Reshaping a nanobody against a single-stranded DNA-binding protein

The starting design is a nanobody that sits against helices and loops of a single-stranded DNA-binding protein from Bacteroidota.

Starting nanobody: DVQLVESGGGLVQAGGSLRLSCAASGFTFSYAVLYWGRQAPGKGREWVSGISGAGGDTAYASSVKGRFTISRDNAKNTLYLQMNNLKPEDTALYYCARFEFRRSSGSFRNYWGQGTQVTVSS

Target: MKIAVEKGQDKAFLPDGRHTVTITHIDEGTSEYKGVPFFAARFENEDGFVNQRFYLSPGGMPIIIALCEAVGIEPKEGQDIDTKQLIGKEVSVEVGDYTYNNPEDGNERTLKQASNFESPVD

Computed backbone of the complex, before any changes:
Amino acid sequence: MKIAVEKGQDKAFLPDGRHTVTITHIDEGTSEYKGVPFFAARFENEDGFVNQRFYLSPGGMPIIIALCEAVGIEPKEGQDIDTKQLIGKEVSVEVGDYTYNNPEDGNERTLKQASNFESPVD
Amino acid sequence: DVQLVESGGGLVQAGGSLRLSCAASGFTFSYAVLYWGRQAPGKGREWVSGISGAGGDTAYASSVKGRFTISRDNAKNTLYLQMNNLKPEDTALYYCARFEFRRSSGSFRNYWGQGTQVTVSS
């Protein structure tokens, strides 16, 4: 059963607010509804975790760039940035609820999300 | 050789309009997710707007939404930015850029042009 696939999820979700975390896992997939490609990152520290998808779309692109800058990856023209380079990087994230309406069925959804990526605070 | 060449910049009074163009070569234009960015004096790069390869998905920074329109002509390999109701804070070097994600390697690349200057006088 795929629900049990996150067996390394003994930790609770991080409480709302800003946290310094480490990226511990990168996975790739496509969205369930429109098949939009994404990579997903697990952010965690001793207090808990949060997962976040990064969509490969016009609206998701600036978020991916912001994450790279926050972890100290400088993009160079024409040079590959491997998403696995993110694993082990520290980053400051804001954890909170994100609520949206699914435009196809109108249902409201609420998810724990990581946002506002910044370089870690010393 | 990926090439992105911007044009259409200039000096304009507040409230005016400009249309920027970006001529592209060296890649399959119709597959590429493209964006406009800008860099104001004393500030970092700011993402402005992005567009999918087919042109059906667009996204805008909140600071320009409703005033700027991104478009593309895949027959002419050209990206456009229509800028209306320009403000002094829109003064910046505007550049077009290509964001490429390669799922086979889990990596991404950025390419950008040299830019075209837009100056909005009060």

The binder's CDR1, CDR2 and framework residue W47 gather around a target helix bearing P58, M61 and P62. CDR3 runs along the target's G78 to T83 stretch, forming backbone hydrogen bonds with it and salt bridges to target D80. All structures and binding effects here come from computation rather than experiment.

Each candidate makes swaps in the parent, the best design so far. Swaps are always in the binder, and target residues are marked as such.

1. What does R103→F + F108→V do in CDR3, where R103 touches target P37 and F108 nestles among target I64, C68, I81 and T83? Prediction: The candidate underperforms in silico, so the parent stays. It has no reliable placement on the target, so new contacts cannot be read, and neither swap can be blamed alone.

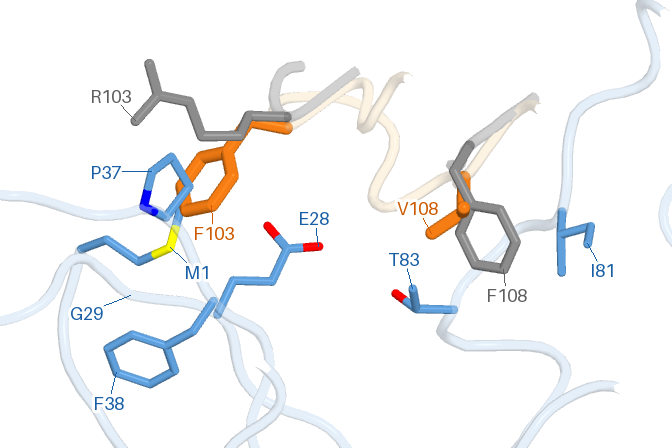
R103→F + F108→V, with old side chains gray, new ones orange and target residues, including P37, I81 and T83, blue. The close-ups each come from a single predicted structure, whose polar contacts are dashed; the text counts only contacts that most of the models share.

2. How does F101→W fare, where CDR3's F101 rests against target L56? Prediction: It comes out ahead and becomes the parent. W101 keeps target L56 and also reaches target E28 and T83, suggesting that the larger ring covers surface that phenylalanine leaves open.

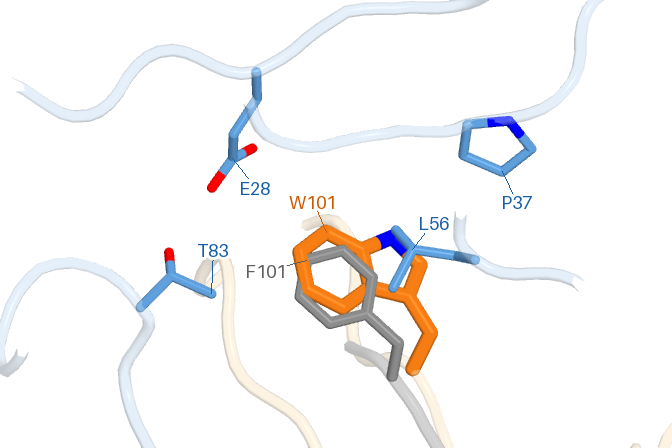
F101→W with target E28, P37, L56 and T83.

3. What about I51→Y, at a CDR2 position that only grazes target P58? Prediction: It falls behind the parent. Tyrosine likewise only brushes that proline. Binder V33 gains target M61, but binder W47 and D57 lose target M61 and P58 respectively, so the added bulk may disturb its neighbors.

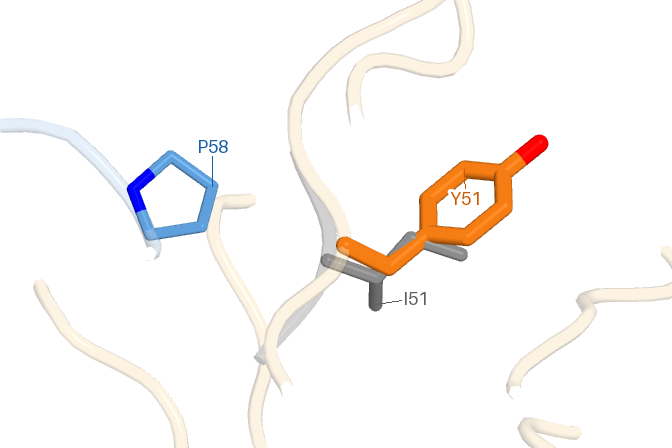
I51→Y with target P58.

4. CDR1's Y35 leans on target M61. What follows from Y35→I? Prediction: The candidate underperforms badly in silico. I35 has no stable target contact, binder W47 loses target M61, and binder W112 loses a hydrogen bond to target E77. Isoleucine is probably too short to reach the methionine.

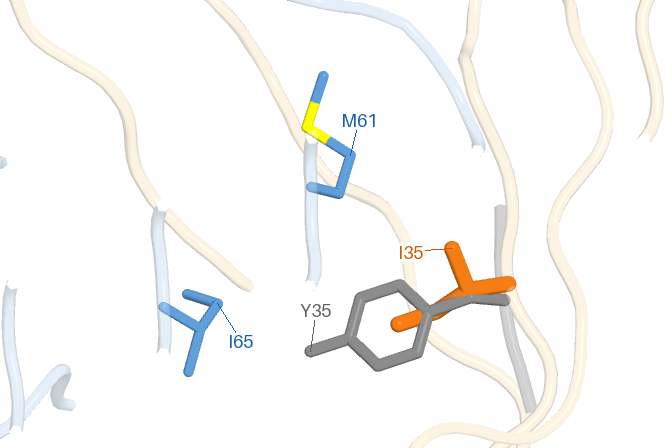
Y35→I with target M61 and I65.

5. In CDR3, F99 touches target L56 and M61, while F108 lies among target I64, C68, I81 and T83. What does F99→W + F108→T bring? Prediction: The pair comes out far behind. W99 keeps the old contacts and adds target I64, whereas T108 retains only a backbone hydrogen bond to target I81. Lost hydrophobic packing at 108 is a plausible cause, though the swaps are not separated.

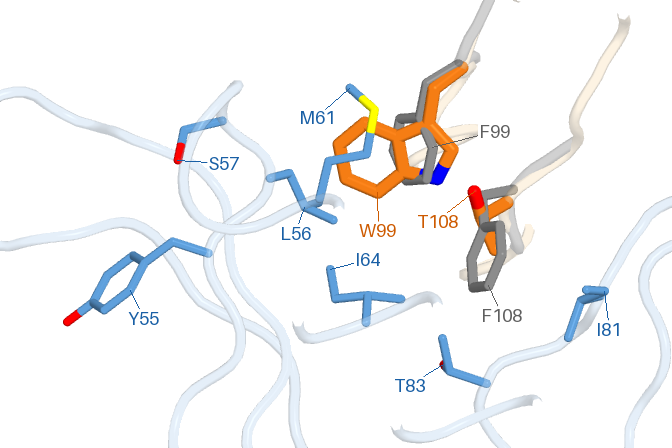
F99→W + F108→T with target L56, M61, I64, I81 and T83.

6. How does Y35→V do, replacing the ring that meets target M61? Prediction: It trails the parent by a wide margin. V35 makes no lasting target contact, and binder W47, F99 and W112 lose packing too. As with isoleucine, hydrophobicity seems insufficient without tyrosine's reach.

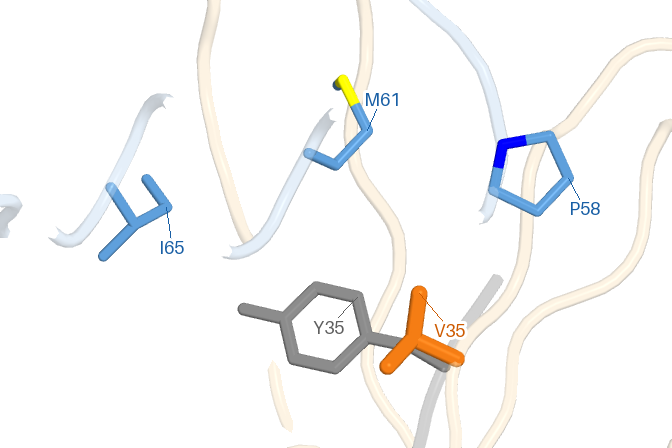
Y35→V with target P58, M61 and I65.

7. CDR2's D57 sits against target P58. What does the charge reversal D57→K do? Prediction: It underperforms in silico. K57 only skims the proline, and target M61 trades binder W47 for binder V33. The long, flexible lysine may settle less well here, though charge could also matter.

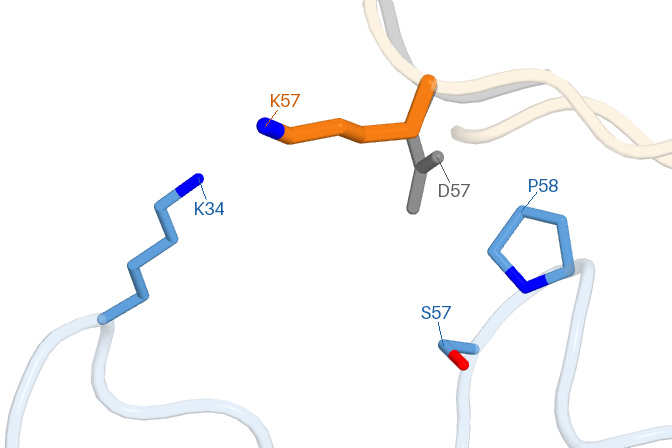
D57→K with target K34, S57 and P58.

8. What happens with F108→L alone, replacing the ring amid target I64, C68, I81 and T83? Prediction: The candidate comes out behind. L108 keeps the backbone bond to target I81 and touches target L56 and T83, but misses target I64 and C68. Leucine apparently cannot span the gap to that helix.

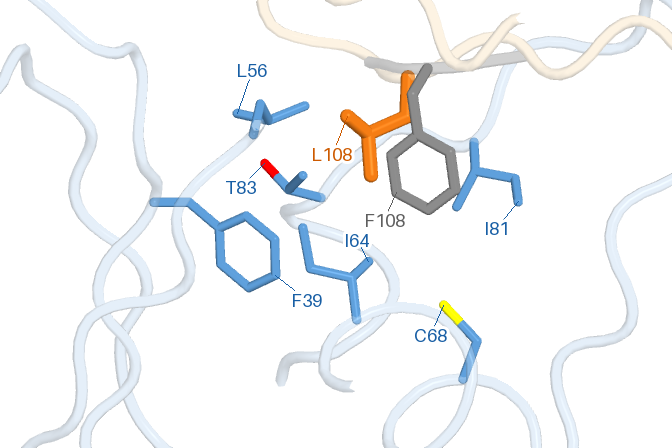
F108→L with target F39, L56, I64, C68, I81 and T83.

9. And F108→I, in the same largely hydrophobic pocket? Prediction: It underperforms heavily. I108 keeps the backbone bond to target I81 but packs only against target T83. Branching close to the backbone may leave isoleucine even less able than leucine to fill the ring's space.

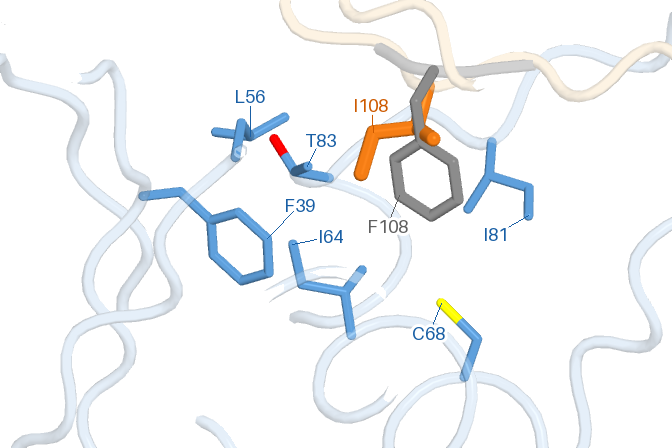
F108→I with target F39, L56, I64, C68, I81 and T83.

10. CDR2's S52 touches target P58, and CDR3's N110 pairs its backbone with that of target G78. How does S52→N + N110→V compare? Prediction: It outperforms the parent in silico, and both swaps are carried forward. Both positions keep their contacts, while binder F99 gains target I64. A subtle improvement in seating is possible, but the contacts do not reveal which swap helps.

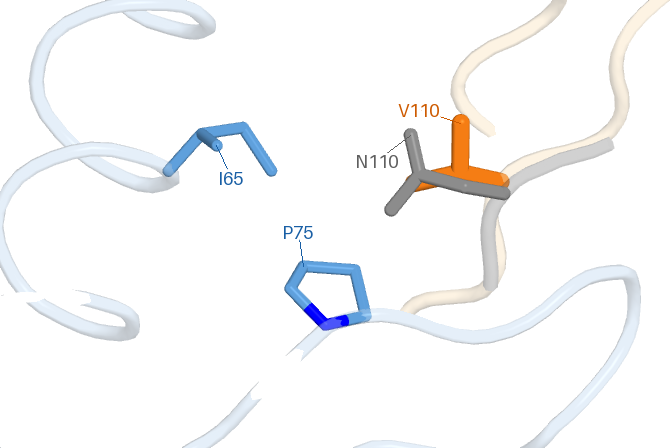
N110→V with target I65 and P75.

11. What comes of V33→L in CDR1, where valine contacts target P58? Prediction: The candidate comes out ahead and is the new parent. L33 spreads across target L56, S57, P58 and M61. Binder Y35 adds target I65, and binder S107 shifts from target D82 to hydrogen-bond with target D80. Leucine's extra length probably fills space at the start of the helix.

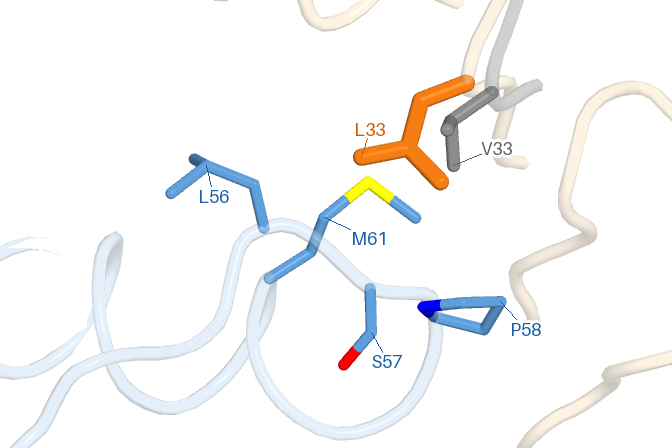
V33→L with target L56, S57, P58 and M61.

12. CDR2's G50 lies just within reach of target P58 and M61. What is the effect of G50→F? Prediction: It lands far behind the parent. F50 meets target P58, M61, P62 and I65, but binder Y35 loses target M61 and binder F99 loses target L56 and I64. The new ring seems to make its contacts by displacing more useful ones.

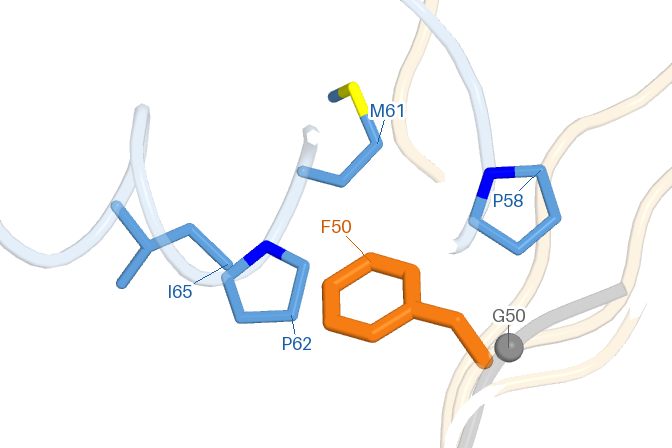
G50→F with target P58, M61, P62 and I65.

13. How does V110→T fare, where valine bonds through its backbone to target G78? Prediction: It runs about level, and the parent is kept. T110 makes the same bond, which may explain why a polar side chain of similar shape changes little.

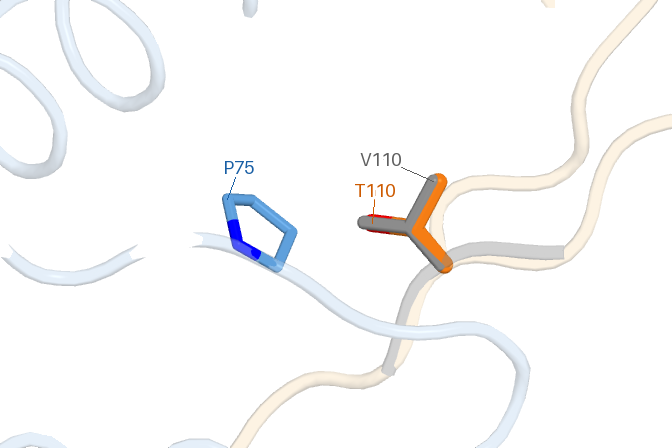
V110→T with target P75.

14. What about A54→I + V110→H, given that CDR2's A54 has no stable target contact and V110 bonds to target G78? Prediction: The pair roughly ties with the parent and is not kept. I54 remains unengaged. H110 keeps the bond and adds target I65 and P75, while binder Y35 loses target I65, so gains and losses may cancel.

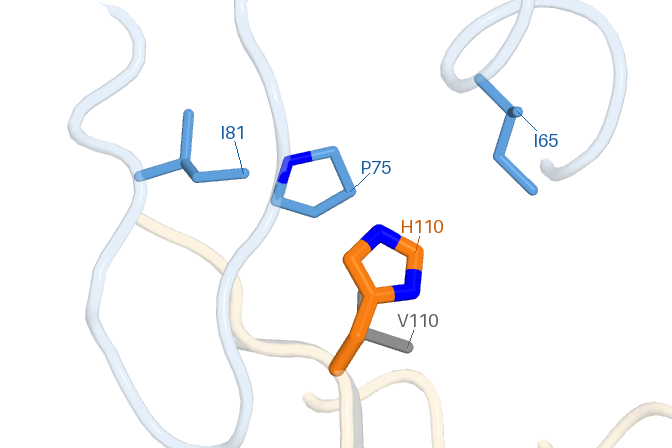
V110→H with target I65, P75 and I81.

15. CDR1's L34 has only glancing contact with target M61. What does L34→M do? Prediction: The result is essentially unchanged, and leucine stays. M34 is just as marginal, although binder S107 picks up target D82. This side chain probably faces the nanobody's own core.

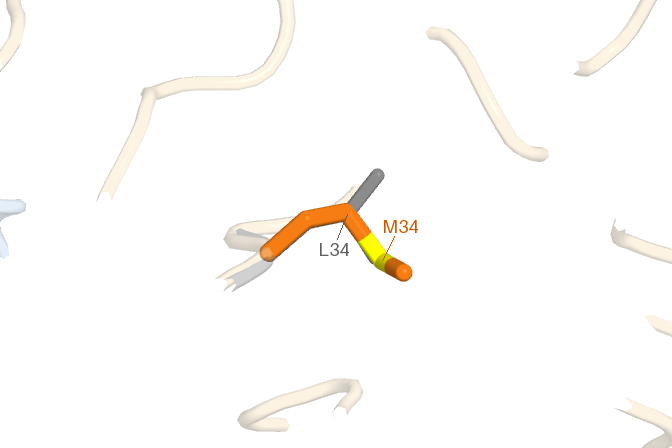
L34→M, with no target residue near enough to draw.

16. CDR3's G106 hydrogen-bonds through its backbone to target T83. What follows from G106→R? Prediction: It comes out about even, so the parent stands. R106 keeps that bonding, forms a salt bridge with target D27 and touches target E28. Binder R103 also pairs with target E28, while binder W101 loses it. Exposed salt bridges often yield little because water competes for the charges, which may apply here.

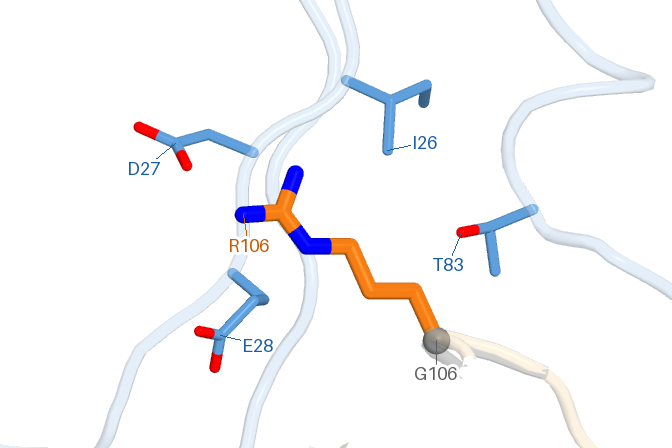
G106→R with target I26, D27, E28 and T83.

The best design overall is candidate 11, carrying V33→L + S52→N + F101→W + N110→V. It far outperforms the start in silico, and its interface is predicted with confidence.

Final nanobody: DVQLVESGGGLVQAGGSLRLSCAASGFTFSYALLYWGRQAPGKGREWVSGINGAGGDTAYASSVKGRFTISRDNAKNTLYLQMNNLKPEDTALYYCARFEWRRSSGSFRVYWGQGTQVTVSS

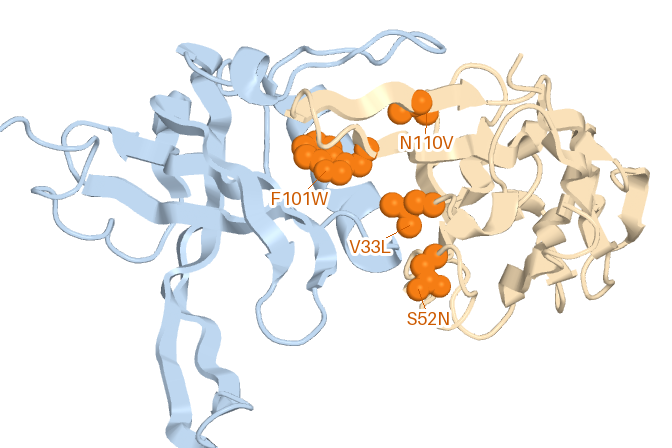
The final complex, with the target pale blue, the binder pale orange and side chains that differ from the start as orange spheres.

What does this target want from a binder? The predictions favor hydrophobic side chains with the reach to cover target L56 and the P58 to C68 surface: leucine at binder position 33, tyrosine at 35 and phenylalanine at 108, supported by binder F99. They also favor tryptophan at 101, which in the final model meets target E28, P37, F39, L56 and T83.

Along CDR3, the favored design keeps backbone bonds from binder 106, 108 and 110 to target T83, I81 and G78, with binder R102 and R109 pairing with target D80. Binder N52 and V110 are favored as a pair, though threonine serves about as well at 110. The predictions argue against smaller aliphatic residues at binder 35 and 108, phenylalanine at 50, tyrosine at 51 and lysine at 57. Added contacts appear to bring little, or to do harm, when they crowd out well-fitted ones.